Tuning an antibody Fv against a cyanobacterial acetylglutamate kinase

The starting design is an antibody Fv that sits against a mostly helical stretch of acetylglutamate kinase from Cyanobacteriota. The target sequence may be just one domain of the protein. Every structure and binding effect described here is computed, and none has been measured.

Target sequence: MRTSKYAIRQLVEKALDIKKLTPEIENEINSELTQMGYISDVDYEALELLMAEMDAGRVKLVPSWGY

Starting Fv: VH: EVQLVESGGGLVQPGGSLRLSCAASGFTSYPFGTSWVRQAPGKGLEWVASIDERNGDTDYADSVKGRFTISADTSKNTAYLQMNSLRAEDTAVYYCARHLPFSLYLYLWGQGTLVTVSS VL: DIQMTQSPSSLSASVGDRVTITCRASQDIAFRLAWYQQKPGKAPKLLIYSASYLESGVPSRFSGSGSGTDFTLTISSLQPEDFATYYCQQSLSFPLTFGQGTKVEIK

A model of the two together, with the target as the first chain:
């Protein structure tokens, strides 16, 4: 059953824009990945960028929307 | 569609060694992390080891530290578990599983390979 | 280390019954909980991640709820194919830990 409204690149762009990886964005990325048999180079590069920004501390993993 | 296939299990005497492999088959995706999880006959699931394939970071259960080594070769889309100094209590089916990014959920599992440690 | 305690260890139920399995973490894990289904002779299969999100292809009769330390897996109307053992797993930190499992048998 397909529930995500956004492609992985769009979800990454949202997280980068607000500088937070929220539970909603994370879970939508997870939904896309669990359906895919592979990941495109564009989507993979987007995920690597998001992970690098989190490693650098510029994007924060948050525990809830209100945080 | 990606499948994970474990291999390298078998019968080994206590004190022996085995190397397990976990290879992706079919069209492959980039892994974000791999874990080994074992299940002794009739028992529950026990995490053994994990590797973050982005940076090579590893983690081990206390029961296997110093005896087991997890590694990965991303160019072959394969993870490995080197098991040394095997004991009877290591007897189990060994599963490999892939992580989701940013998290430690195990979304894709292999079918397992049996390791039997017996005299 | 975070211990995960499942209840019950086993249960028997009839087709159509509502089945509830609980899982308690020894410390706050927020929403970092997964549920797995394992049928005899098969590998585990991810059912639910982030406490309440269904994995692709999982029937809607399965649902998860909870946060913090107390979590619940519910099967709203048990089907014959739901005969399996269910495990919870905290995915917050190493060492990864599983509940001891709940075996669901059909009467």

Numbering runs sequentially along each chain, with no antibody scheme. Binder residues are labelled VH or VL, and all others belong to the target.

CDR-H3 occupies the middle of the site. VH Phe102 nestles among the target's Leu21, Glu26, Ile29, Leu50 and Met51, while VH Leu100 and VH Pro101 rest against Leu33. To one side, CDR-H1 reaches Tyr38, Tyr44 and Leu47, and VH Arg54 touches Met51. To the other, VL Phe31 lies on Pro23, VL Arg32 forms a salt bridge with Glu26, and VL Ser50 hydrogen-bonds to Asn27. A script chooses the mutations, and each candidate is built on the current lead and compared with it.

1. VH P101S with VH S103V ranks lower than the starting design. The candidate has no reliable modelled pose, so its new contacts are unknown. In the start, VH Pro101 leans on Leu33 and VH Ser103 only grazes Glu26 and Asn30. Swapping a rigid proline for serine and a small hydroxyl for a branched hydrocarbon could unsettle CDR-H3, but the two effects cannot be separated.

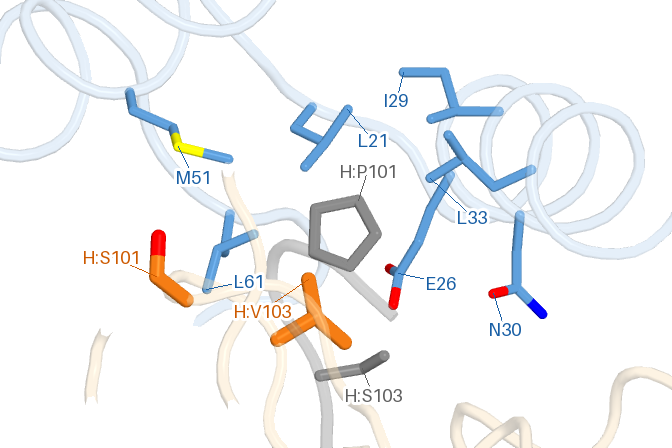
VH P101S and S103V near target Glu26, Asn30 and Leu33, with old side chains in gray, new ones in orange and target residues in blue. These views use one predicted model apiece and draw its polar contacts as dashes; only those that persist from model to model count as bonds in the text.

2. With VH P101E and VL F31Y, predicted affinity rises sharply, and both mutations enter the current lead. Where VL Phe31 met only Pro23, the tyrosine also reaches Thr22, Glu26, Leu61 and Val62, and it hydrogen-bonds to Glu26 and the backbone of Leu21 and Thr22. VH Glu101 gives up proline's contact with Leu33 for Met51 and a hydrogen bond to Tyr44, though it lands near the like-charged Glu48. VH Phe32 loses Tyr44 and Leu47. The tyrosine's polar network is an appealing explanation, but this pair alone cannot assign the credit.

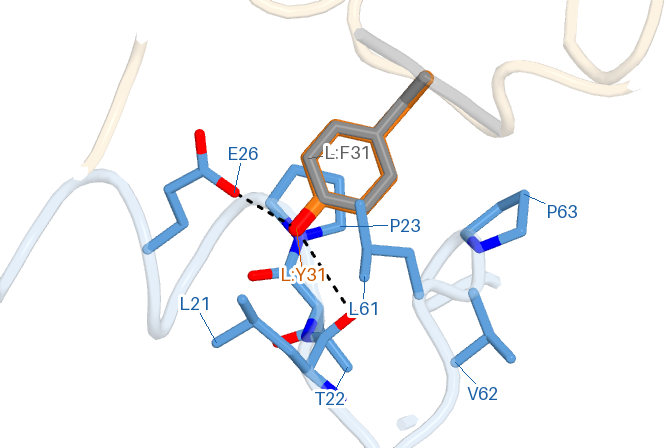
VL F31Y among target Leu21, Thr22, Pro23, Glu26, Leu61 and Val62, with the old binder laid onto the new pose.

3. VL Y31L plus VL R32V ranks far worse, and no trustworthy pose emerges. The pair removes the hydrogen bonds of VL Tyr31 along with the salt bridge from VL Arg32 to Glu26. Neither aliphatic side chain can offer that carboxylate a partner, which plausibly explains the drop.

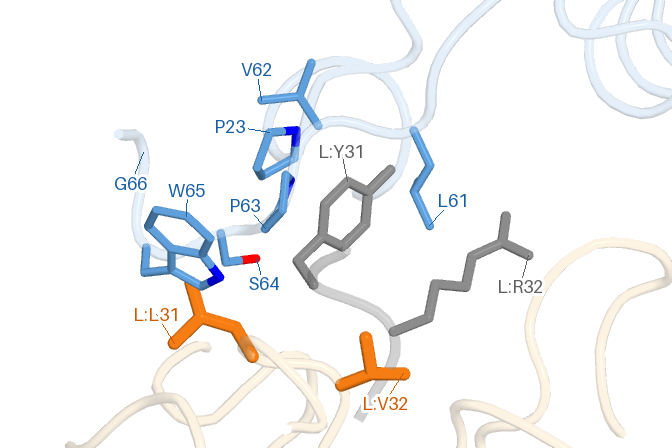
VL Y31L and R32V beside target Pro23 and the stretch from Leu61 to Gly66.

4. Predicted affinity falls steeply for VH R54L with VL R32E. In the current lead, VH Arg54 pairs with Asp41 and touches Tyr44, while VL Arg32 pairs with Glu26 and touches Leu61. Both salt bridges become impossible, and the new glutamate would probably face a negative charge. That remains an inference, since the candidate's placement is too uncertain to read.

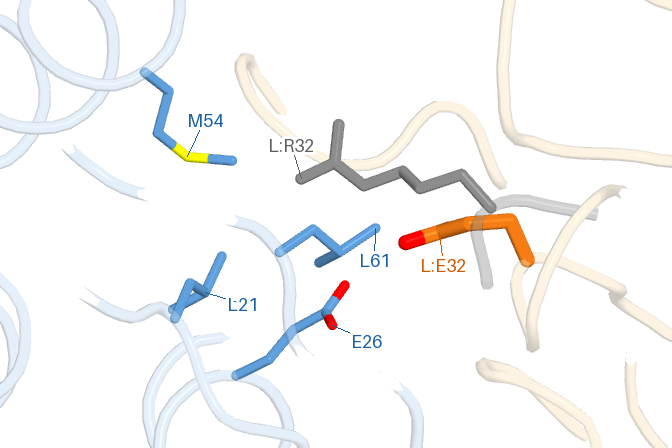
VL R32E with target Leu21, Glu26, Met54 and Leu61.

5. Combining VH P31V and VL R32L is predicted to destabilize the complex severely. Again there is no dependable pose. VH Pro31 had rested against Ile39, and leucine at VL 32 could in principle keep the contact with Leu61 but cannot pair with Glu26. Losing VL Arg32 is the common thread in candidates 3 to 5, which suggests its charge matters, although a second mutation accompanies it each time.

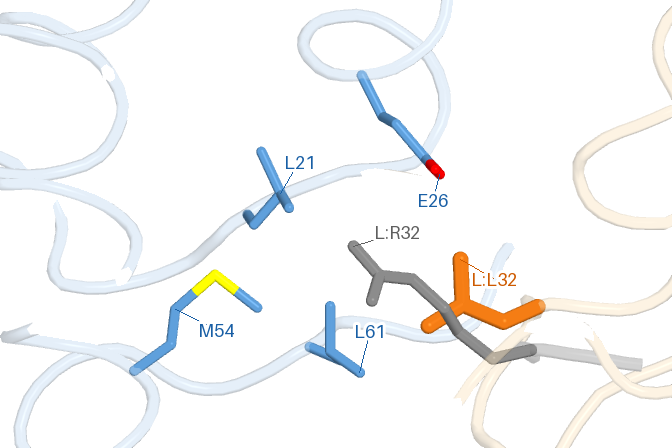
VL R32L amid target Leu21, Glu26, Met54 and Leu61.

6. VH S103D on its own decreases predicted affinity. The serine in the current lead hydrogen-bonds to Glu26 and Asn30, whereas aspartate loses those bonds and puts its charge next to Glu26. VH Phe102 also slips away from Leu21 and Leu50. Fresh contacts elsewhere with Asn30, Leu33 and Thr34 do not make up the difference. The likely lesson is that this spot suits a hydrogen-bond donor better than another acid.

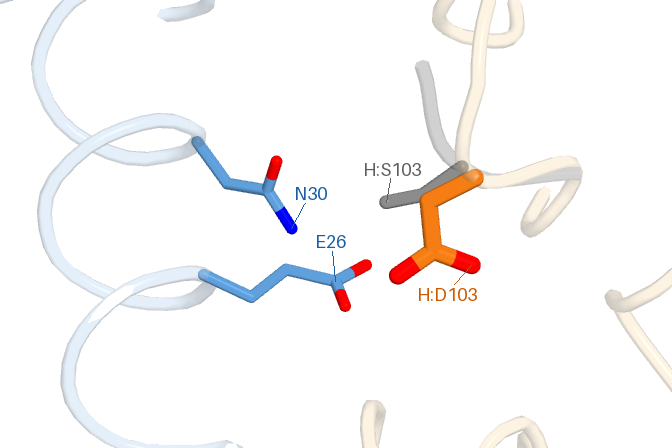
VH S103D next to target Glu26 and Asn30.

7. The candidate carrying VH S29H and VL S50E ranks much lower. VH Ser29 had just brushed Gly37 and Tyr38, and VL Ser50 had hydrogen-bonded to Asn27. Both replacements are bulkier, and the glutamate brings negative charge toward an already acidic helix. With no credible pose to inspect, the cause stays open.

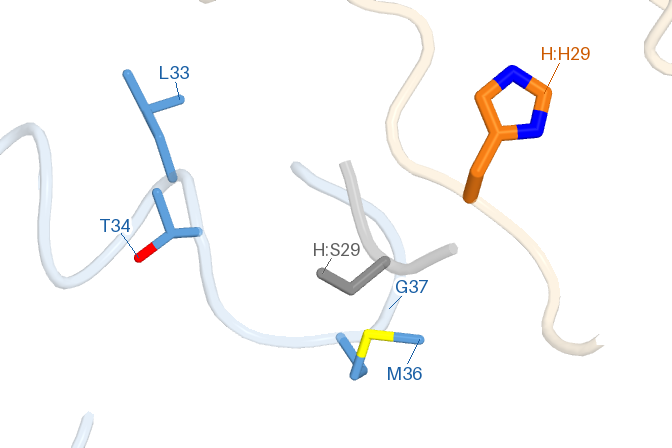
VH S29H near target Leu33, Thr34, Met36 and Gly37.

8. VH R54Y increases predicted affinity and joins the current lead. Tyrosine replaces the salt bridge to Asp41 with a hydrogen bond, keeps the contact with Tyr44 and adds Ile39. Nearby, VH Asn55 gains a hydrogen bond to Tyr44 and VH Tyr30 forms a backbone-to-backbone bond with Gly37, while VH Glu101 lets go of Met51. A ring with a polar tip seems to suit this mixed patch, covering its hydrophobic surface while still satisfying the acid.

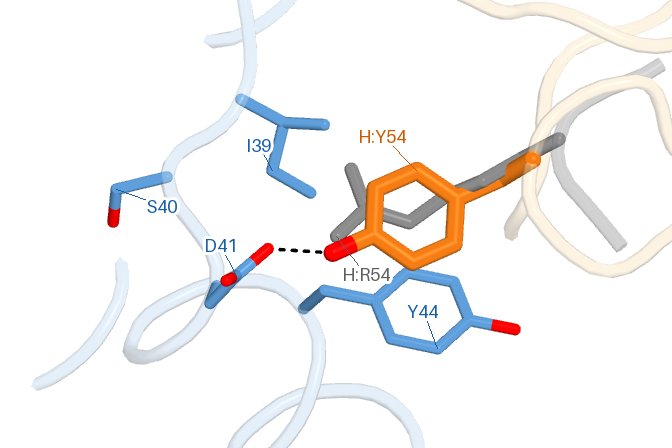
VH R54Y against target Ile39, Ser40, Asp41 and Tyr44.

9. VH E101P together with VH F102L ranks higher, and the pair is carried forward. Restoring proline sacrifices the glutamate's hydrogen bond to Tyr44, but it removes the charge near Glu48 and lays a nonpolar ring against Leu33, Tyr44 and Leu47. VH Leu102 keeps phenylalanine's contacts apart from Met54. Tyr44 finds a new hydrogen-bond partner in VH Asp52, and VH Tyr105 bonds to Asn30. Either mutation could drive the gain. Since the lead improves without VH Glu101, VL Tyr31 now looks the likelier source of the jump in candidate 2.

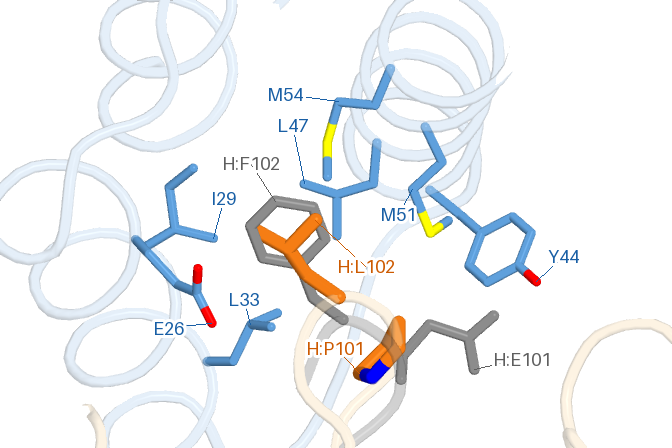
VH E101P and F102L among target Glu26, Ile29, Leu33, Tyr44, Leu47, Met51 and Met54.

10. Predicted affinity falls a long way with VH L100I and VH L102Y. Isoleucine touches Asn30 just as leucine did. The tyrosine gains Leu47 and a hydrogen bond to Asn30 but loses Leu21 and Leu50, and VH Pro101 parts from Leu33. Phenylalanine reached both Leu21 and Leu50 in earlier leads, so the hydroxyl may be more troublesome than the ring in this greasy pocket. Isoleucine's branching close to the backbone could also disturb the loop.

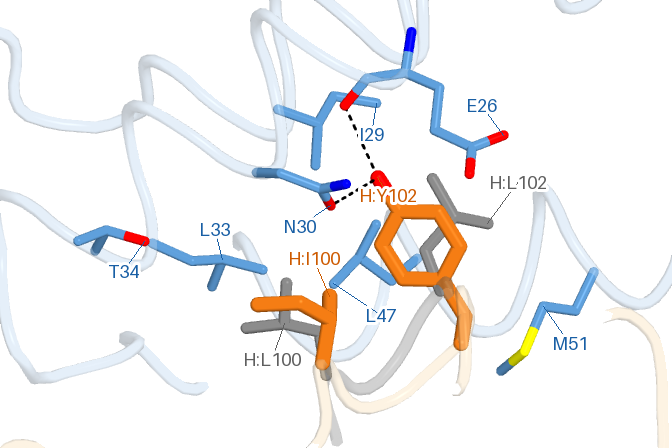
VH L100I and L102Y with target Glu26, Ile29, Asn30, Leu33, Thr34, Leu47 and Met51.

11. VL Y31L, this time alone, ranks far below the current lead. Leucine touches only Pro23 and Pro63. The hydrogen bonds to Glu26 and the backbone of Leu21 and Thr22 vanish, as do the contacts with Leu61 and Val62. This isolates the value of VL Tyr31, and suggests that the site rewards a long, flat side chain ending in a hydroxyl more than hydrophobicity alone.

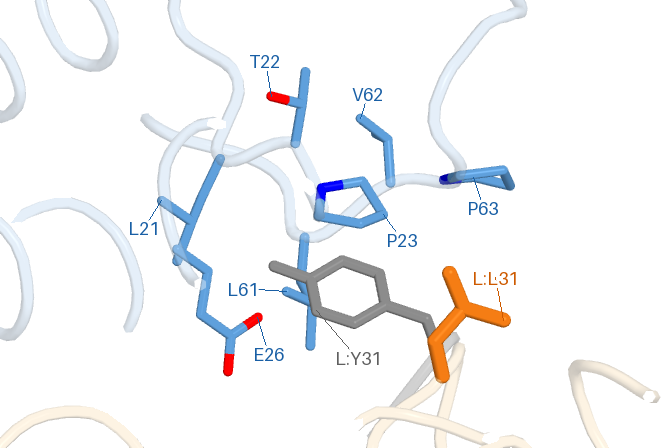
VL Y31L beside target Leu21, Thr22, Pro23, Glu26, Leu61, Val62 and Pro63.

12. Pairing VH P101L with VL Y31T brings a large decrease in predicted affinity. Threonine has a hydroxyl, but it is apparently too short to reach the tyrosine's partners, and it meets only Pro63. VH Leu101 keeps Tyr44 and trades Leu33 and Leu47 for Met51, while VL Tyr53 loses a hydrogen bond to Glu24. Given candidate 11, losing VL Tyr31 could account for much of this, leaving the effect of VH Leu101 uncertain.

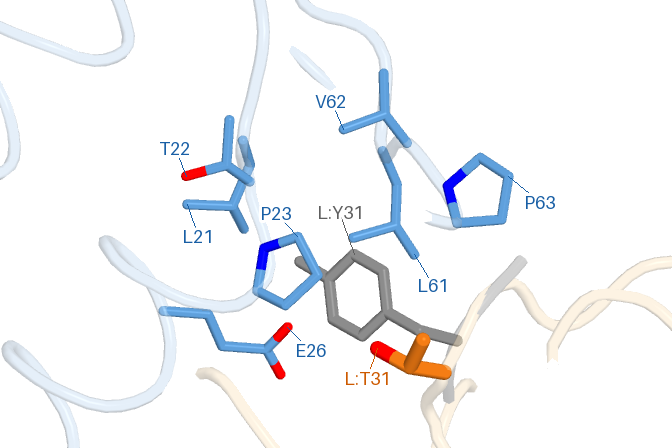
VL Y31T near target Leu21, Thr22, Pro23, Glu26, Leu61, Val62 and Pro63.

13. VH Y30V leaves predicted affinity about unchanged, so the current lead stays. The tyrosine lay against Tyr38 and Ile39 and made a backbone hydrogen bond with Gly37. Valine touches Gly37 and Tyr38 without that bond. Neither the ring nor the bond appears essential.

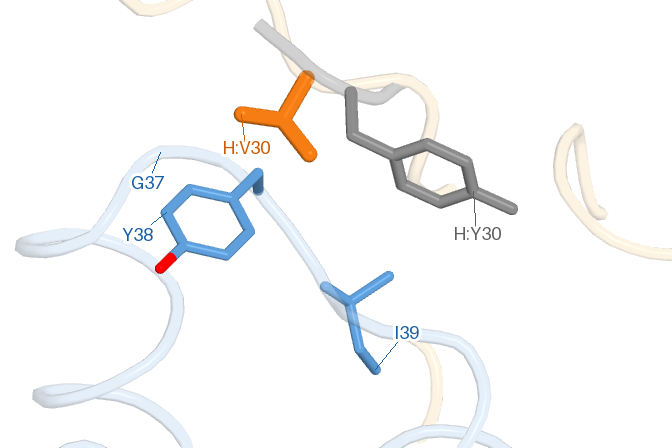
VH Y30V alongside target Gly37, Tyr38 and Ile39.

14. VH Y30G ranks roughly level with the current lead and is not adopted. Glycine keeps the backbone bond to Gly37 but drops the contacts with Tyr38 and Ile39. Elsewhere, VH Phe32 loses Ile39 and VH Leu100 picks up Thr34. Taken with the valine result, this implies that the side chain at VH 30 contributes little, despite its visible contacts.

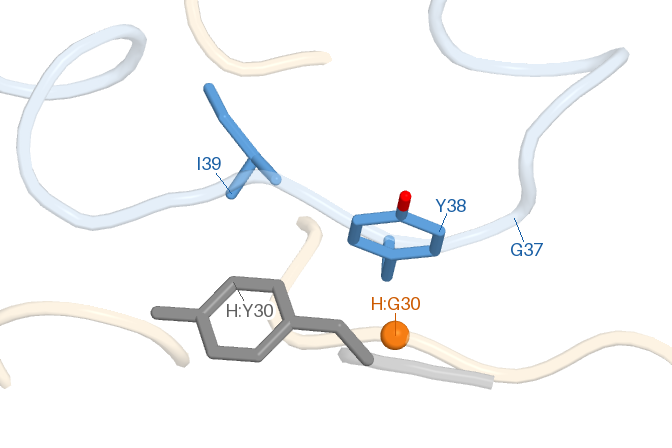
VH Y30G facing target Gly37, Tyr38 and Ile39.

15. VH E53L with VH S103G ranks worse. Neither residue at VH 53 makes lasting contact with the target. Glycine at VH 103 loses the serine's hydrogen bonds and only skims Glu26. VH Leu102 gains Leu47 and a backbone bond to Asn30 but leaves Leu21 and Leu50, echoing candidate 6. The serine may help seat its neighbor in the pocket, though an indirect effect from VH 53 cannot be excluded.

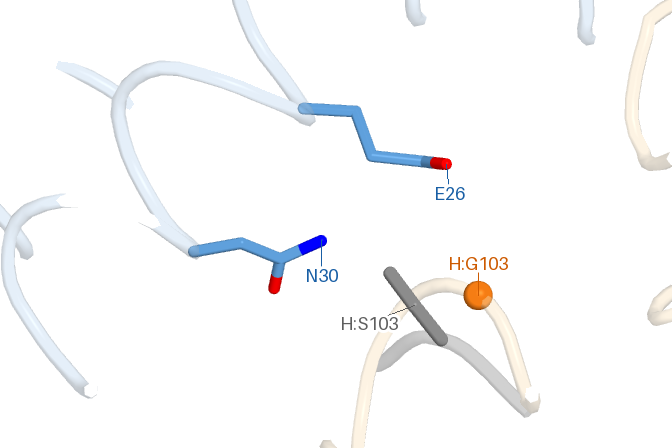
VH S103G close to target Glu26 and Asn30.

The best design overall is candidate 9, which ranks far above the start and has a confidently predicted interface. It carries VH R54Y, VH F102L and VL F31Y, with VH 101 back at its original proline.

Final Fv: VH: EVQLVESGGGLVQPGGSLRLSCAASGFTSYPFGTSWVRQAPGKGLEWVASIDEYNGDTDYADSVKGRFTISADTSKNTAYLQMNSLRAEDTAVYYCARHLPLSLYLYLWGQGTLVTVSS VL: DIQMTQSPSSLSASVGDRVTITCRASQDIAYRLAWYQQKPGKAPKLLIYSASYLESGVPSRFSGSGSGTDFTLTISSLQPEDFATYYCQQSLSFPLTFGQGTKVEIK

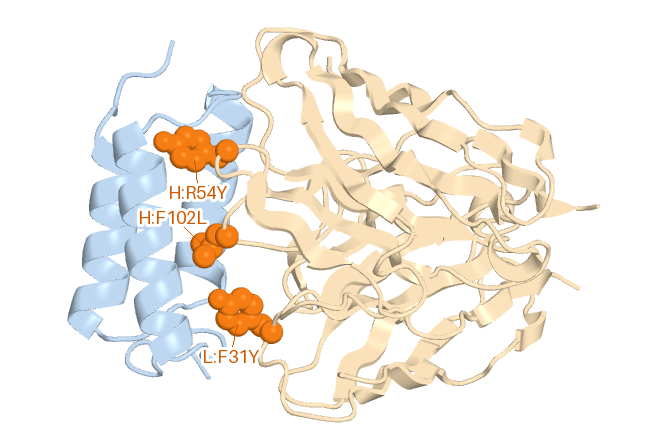
The whole final complex, with the target in pale blue, the binder in pale orange and the side chains that differ from the start as orange spheres.

For this target, the predictions favor surrounding Glu26 with complementary partners. The best supported is tyrosine at VL 31, which also bonds to the backbone of Leu21 and Thr22. Serine at VH 103 bridges Glu26 and Asn30, and arginine at VL 32 supplies the countercharge, though it is never tested alone. The hydrophobic center favors a nonpolar residue at VH 102 that reaches Leu21 and Leu50, with leucine there and proline at VH 101 the best pairing tried. At VH 54, tyrosine is preferred to arginine for the patch formed by Ile39, Asp41 and Tyr44, while VH 30 tolerates much smaller residues. The predictions argue against shortening VL Tyr31 or placing an acid beside Glu26 and, more tentatively, against removing the charge at VL 32 or putting a polar-tipped ring at VH 102.